Interviewer: The target is a ribosome hibernation promoting factor from Betaproteobacteria: MDITITGQNIEITEALESLIHEKFNKITRHFENITDVKFILKTENHNHIAECKLHLMHSEIFSDASGSDMYKVIDDLIHKIDRQVIKIKEKTKDHHQSEGVVRKHNQ

The starting nanobody, numbered sequentially, is: QVQLVESGGGLVQAEGSLRLSCLVSGDLSSDYSVGWYRQAPGKQREFVARIRGGHIKSYADSVRGRFTISKDNSKKTLYLQMGSLQPEDTAVYYCRLTDKGDYWGQGTQVTVSS

Co-folded model of the target and the binder:
């Protein structure tokens, strides 16, 4: 899985890279079906924006966050993505159970 | 103790492609960052792309979707594949590595003609 980070009107520093990697590990620790993830970080006047597109085997997740502090914005974005990943994880579990193609899984 | 040797620069027509190489030698930790910066005449040096840990890739917006950074660990070589080149991409391209210290290559000229 590759992580791609792009900056618009902001330089992607090593500190921002490290923050994204650390926070995104929260998701990868419990969800394995990510093929690719792309982040876009933007600065416009005093507003910071972060966007994330997460490619999965069967779908995509897109989310964004904004605020006055890019570090907080990234944390908010990761939290939003994590919630969506959890919903997909639960939906996939229910789909497998309802179709009778159920394999034993660890919880 | 760390050396960076750039190659692959040259003259190319607009919409063309070019691949830059940066040979990395020396004693490196397991978690170093290596990438490309560029400087056009009369402008400040600007970030182009970086790769860290082999899987974290960062890009400036001006090159997003046109440039691809990659690394071949067996050859200890960093690559910048540049596509859809425009005259605004004309610059001296520098390889930069950050580990315990901060290291720069000598630069390689890329000139894009219209």

Designer: All structures and binding effects here are computed and would need experimental confirmation.

Interviewer: Do G53K and H55I, in the binder's CDR2, reduce its predicted affinity?

Designer: No, it stays about the same, so the start remains the running best. Unlike glycine, K53 reaches the target's H21, and I55 keeps the backbone hydrogen bond to target I3. Losing hydrogen bonds to target G7 and Q8 may offset any gain.

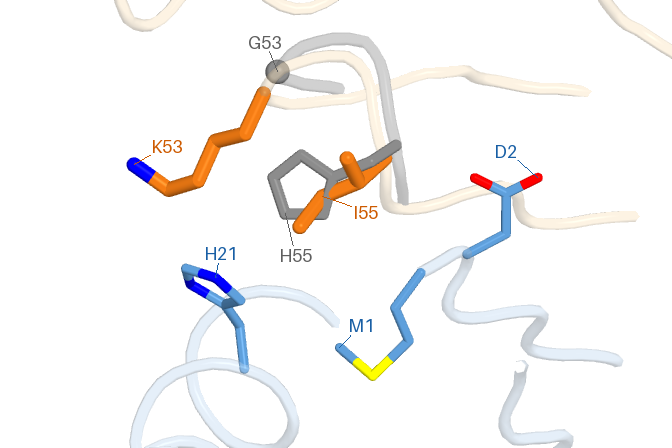
G53K and H55I near target M1, D2 and H21, with old side chains gray, new ones orange and target residues blue. Only one of the repeated predictions is pictured each time, with dashes for its possible hydrogen bonds; some don't hold up in repeat predictions, and the text doesn't count them.

Interviewer: Is predicted binding preserved, improved or reduced following R50N in CDR2?

Designer: Greatly reduced. R50 forms salt bridges with target E11 and E17 and hydrogen-bonds to the I12 backbone. Short, neutral asparagine probably cannot serve this acidic patch, and no reliable binding arrangement emerges.

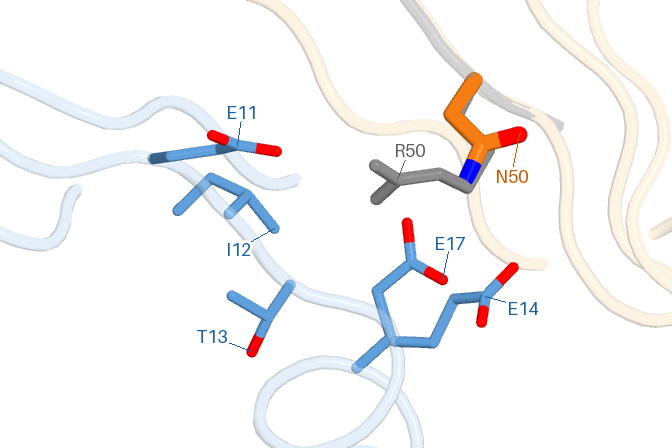
R50N overlaid on the earlier pose, near target E11, I12 and E17.

Interviewer: Could V34P in CDR1, with H55I, tighten the modelled hold?

Designer: No, it is far looser, with no dependable placement. V34 has no steady target contact and H55I was tolerated earlier, so I suspect proline distorts the binder's backbone.

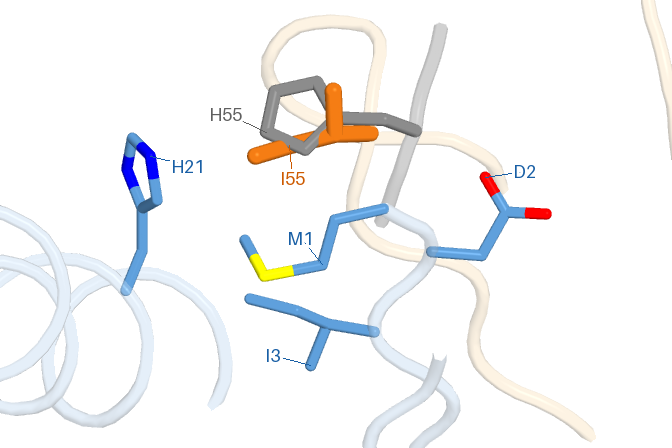
H55I near target I3 and H21.

Interviewer: Do S33A in CDR1, R52F and K57R reduce predicted affinity?

Designer: Yes, sharply, and the docking becomes uncertain. The first two remove side chains that hydrogen-bond to target E14 and S18, while position 57 pairs with the target's strand. No single swap can be blamed.

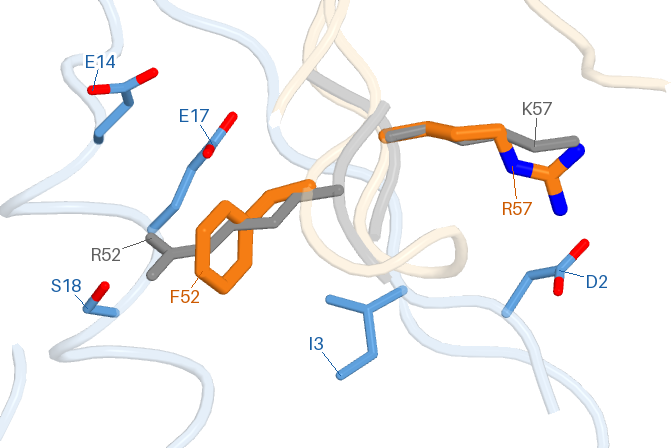
R52F and K57R overlaid on the earlier pose, near target I3, E14 and S18.

Interviewer: How does predicted binding fare with R52Y and I56W?

Designer: It falls steeply, leaving no trustworthy complex. Tyrosine replaces the arginine that bonds to target E14 and S18, and tryptophan may be too bulky where I56 meets target H21.

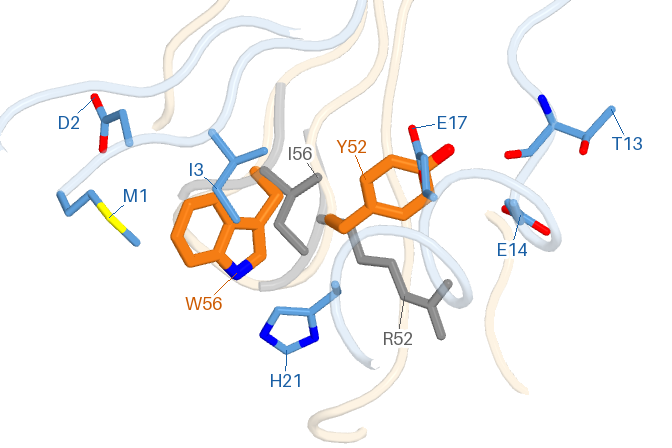
R52Y and I56W overlaid on the earlier pose, near target E14 and H21.

Interviewer: Could R50Y, with T98I in CDR3, give a tighter predicted hold?

Designer: No, a much looser one, without a settled pose. The acidic patch again loses its arginine, a plausible cause, though T98 also touches target E14.

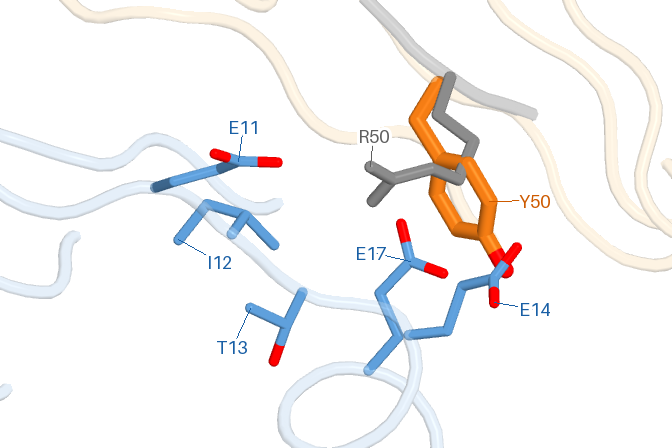
R50Y overlaid on the earlier pose, near target E11, E14 and E17.

Interviewer: Does G53R alone reduce predicted affinity?

Designer: No, it raises it, making this the running best. Arginine both rests against target H21 and hydrogen-bonds to it, which lysine's contact lacked. That apparently outweighs binder D61 losing its hydrogen bond to target Q8.

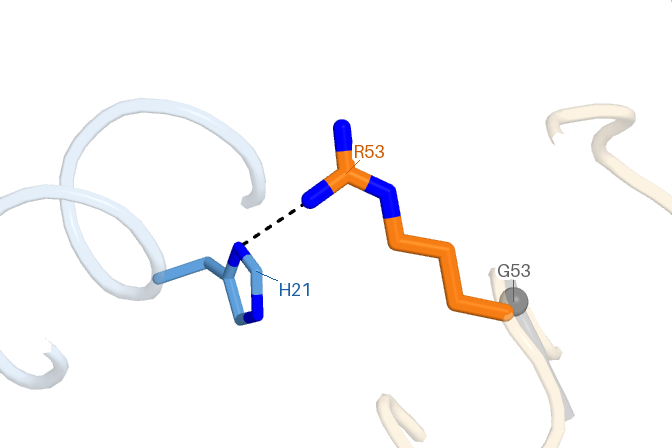
G53R beside target H21.

Interviewer: Is modelled binding preserved, improved or reduced after S33H, R50Q and Y59I?

Designer: Reduced, and the binder sits differently. H33 reaches target E14 and E17, but Q50 keeps only the I12 backbone bond, losing arginine's salt bridges, now with E14 and E17. Position 59 trades backbone bonds to target I5 and G7 for one to N9.

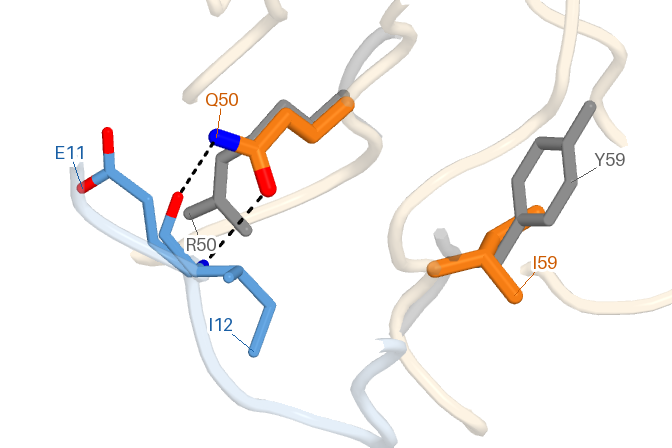
R50Q and Y59I near target E11 and I12, with the old binder overlaid on the new pose.

Interviewer: Could I56V and Y59E tighten the predicted hold?

Designer: No, it loosens greatly, and no convincing fit appears. Valine shortens the side chain facing target H21, while glutamate replaces the ring lying against target T4 and brings negative charge toward an acidic surface. Either could hurt.

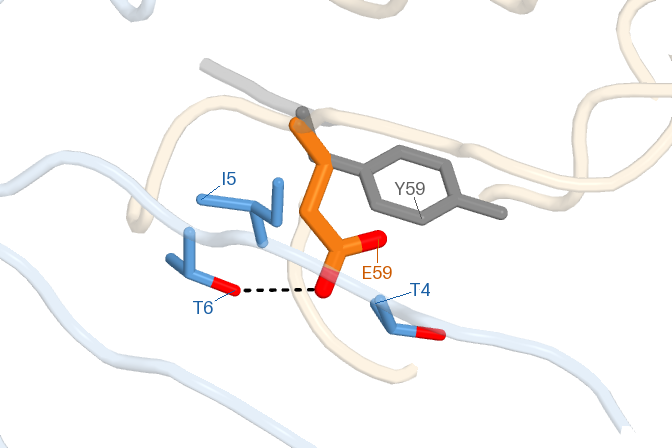
Y59E near target T4, I5 and T6.

Interviewer: Do Y32E in CDR1, R52F and K100R in CDR3 reduce predicted affinity?

Designer: No, they raise it, and all three join the running best. Position 52 exchanges a hydrogen bond to target S18 for a ring lying across E14, E17 and S18. Even charged helix residues offer carbon atoms for a ring to cover. Positions 32 and 100 have no steady target contact, so F52 is the likeliest contributor, though it isn't isolated.

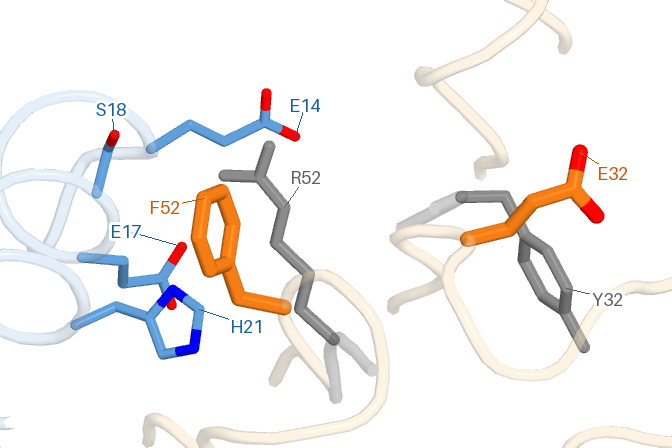
R52F and Y32E, with target E14, E17, S18 and H21.

Interviewer: Is predicted binding preserved, improved or reduced following F52G and H55S?

Designer: Reduced. G52 only grazes target E17, and S55 leaves target H21 and just brushes I3. Both swaps uncover the helix, and binder R50 loses its salt bridge to E14.

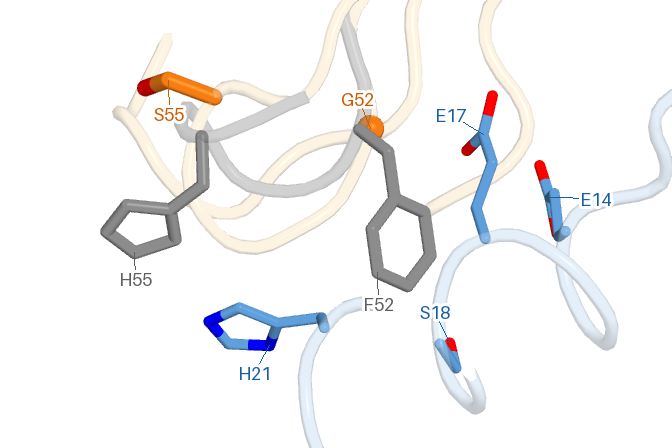
F52G and H55S near target E14, E17, S18 and H21.

Interviewer: Could S33A and H55I give a tighter modelled hold?

Designer: Yes, and both enter the running best. A33 nestles against target E14, which serine by now hardly touched, and I55 keeps the contact with target H21. Binder D99 no longer sits close to the like-charged E14, which may help, though R50's salt bridge there also goes. Both swaps appeared in poor variants earlier, so context matters.

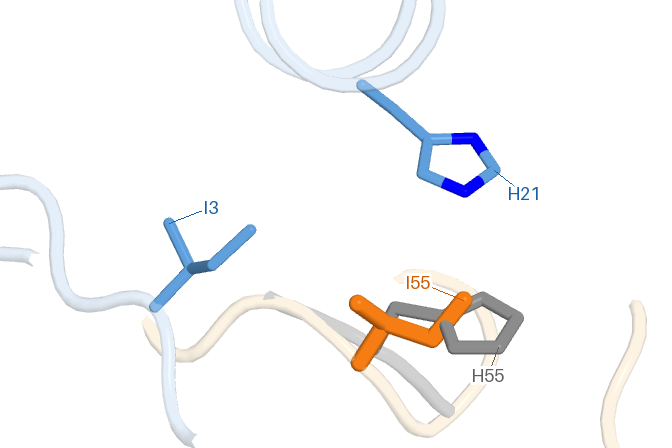
H55I beside target I3 and H21.

Interviewer: Do I56V, S58N and Y59F in CDR2 reduce predicted affinity?

Designer: Yes, greatly, although most contacts survive. V56 still touches target I3, I5, E17 and H21, and N58 still bonds to E17. Binder residues 59 and 61 both lose backbone bonds to target G7, suggesting that the strand pairing frays.

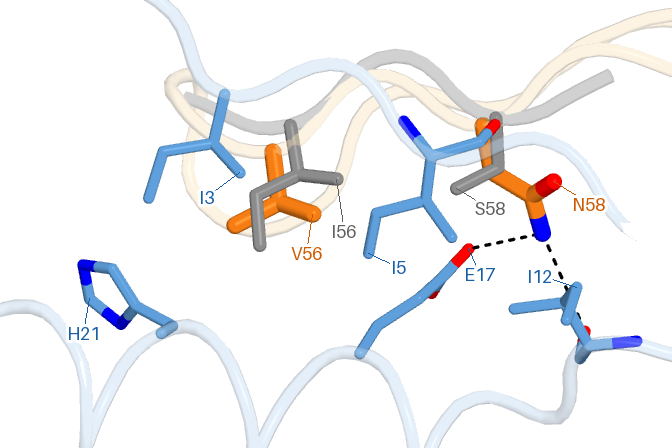
I56V and S58N among target I3, I5, I12, E17 and H21.

Interviewer: What happens to predicted binding with F52N alone?

Designer: It is reduced. Asparagine hydrogen-bonds to target E17 but gives up the ring's spread across E14, E17 and S18. Broad coverage seems worth more here than that polar bond.

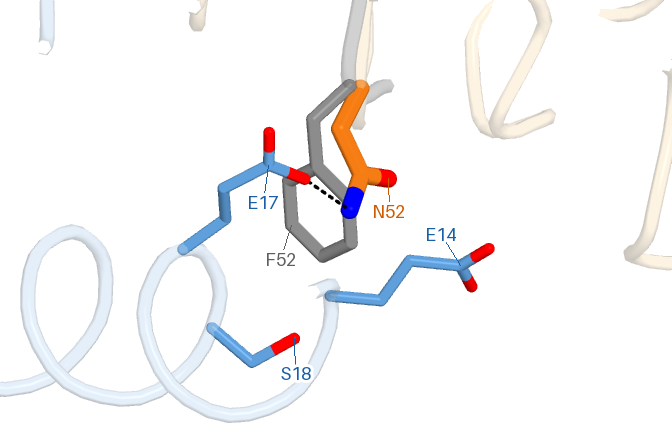
F52N near target E14, E17 and S18.

Interviewer: Could R50H, I56P and S58D tighten the predicted hold?

Designer: No, it is far looser, with no credible docking. Histidine is unlikely to preserve the salt bridge to target E17, aspartate puts negative charge beside that glutamate, and proline may bend the pairing strand.

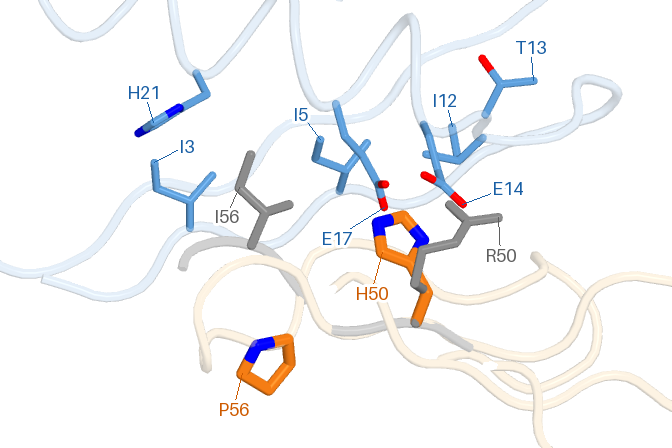
R50H and I56P overlaid on the earlier pose, near target I5, I12 and E17.

Interviewer: Does T98M reduce predicted affinity?

Designer: Yes, sharply. Methionine still touches target E14 but cannot supply threonine's hydrogen bond to it. Binder A33 also leaves E14, so a small hydroxyl-bearing residue appears to suit this spot.

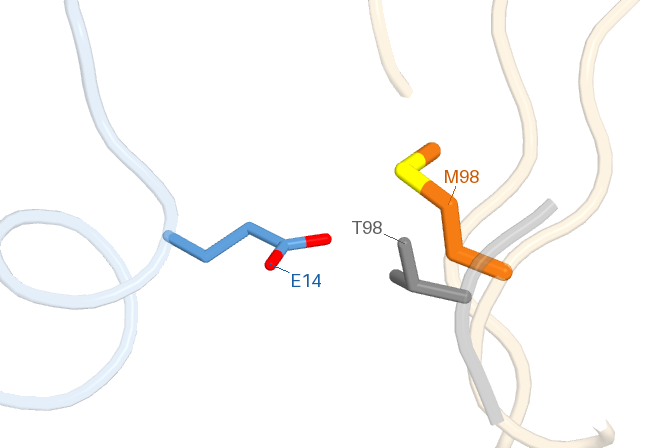
T98M beside target E14.

Interviewer: Is predicted binding preserved, improved or reduced following S58V?

Designer: Greatly reduced. Valine touches target I5, I12 and E17, but serine's hydrogen bond to E17 disappears, as does binder Y59's backbone bond to target G7. The extra nonpolar contact seems a poor substitute.

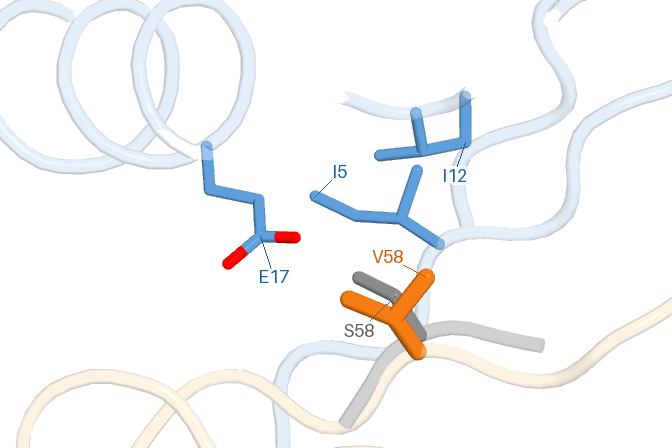
S58V among target I5, I12 and E17.

Interviewer: Could L28I in CDR1, with I55G, tighten the modelled hold?

Designer: No, it is much looser, and the placement is unreliable. L28 has no steady target contact, whereas glycine removes the side chain against target H21 and may slacken CDR2. That makes I55G the stronger suspect.

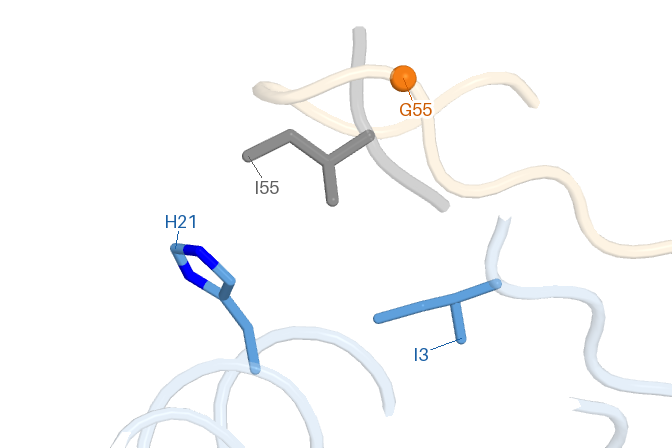
I55G overlaid on the earlier pose, near target I3 and H21.

Interviewer: Do F52W, I55P and K57R reduce predicted affinity?

Designer: Yes, greatly. W52 extends to target H21 and R57 gains a salt bridge with target D2, but P55 leaves H21. Binder T98 stops resting against target E14, and binder D99 again approaches that like charge. The contacts alone don't clearly explain so large a drop.

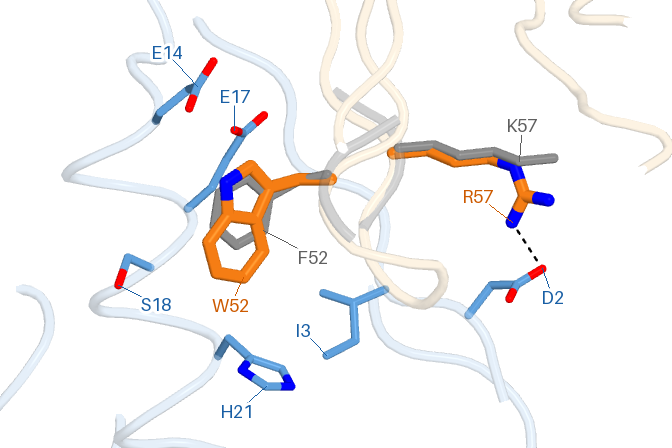
F52W and K57R near target D2, E14, S18 and H21.

Interviewer: Which design comes out best overall?

Designer: The one carrying Y32E, S33A, R52F, G53R, H55I and K100R. It is predicted to bind far better than the start, with a confidently modelled interface: QVQLVESGGGLVQAEGSLRLSCLVSGDLSSDEAVGWYRQAPGKQREFVARIFRGIIKSYADSVRGRFTISKDNSKKTLYLQMGSLQPEDTAVYYCRLTDRGDYWGQGTQVTVSS

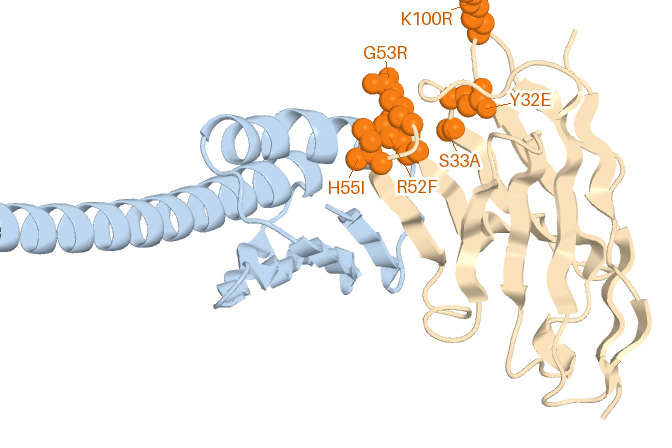
The final complex, with the target pale blue, the binder pale orange and changed side chains as orange spheres.

Interviewer: What does this target want from a binder?

Designer: The predictions favor a CDR2 whose backbone pairs with the target's strand, through binder K57, Y59 and neighbouring D61 against target I3, I5 and G7. Framework F47 and R64 add contacts with target E11 and T6.

Facing the target's acidic helix, they favor a long positive side chain, R50, and small hydroxyl-bearing ones, S58 for target E17 and T98 for E14. Nonpolar residues supply the cover: A33 against E14, F52 across the helix, I55 against H21, and I56 between helix and strand. Arginine at 53 helps when introduced, although its H21 contact isn't steady in the final design.

They disfavor replacing R50, losing those hydroxyls, or shrinking 52 or 55. Variants adding proline, or acidic residues at 58 or 59, also fare badly, though always alongside other swaps.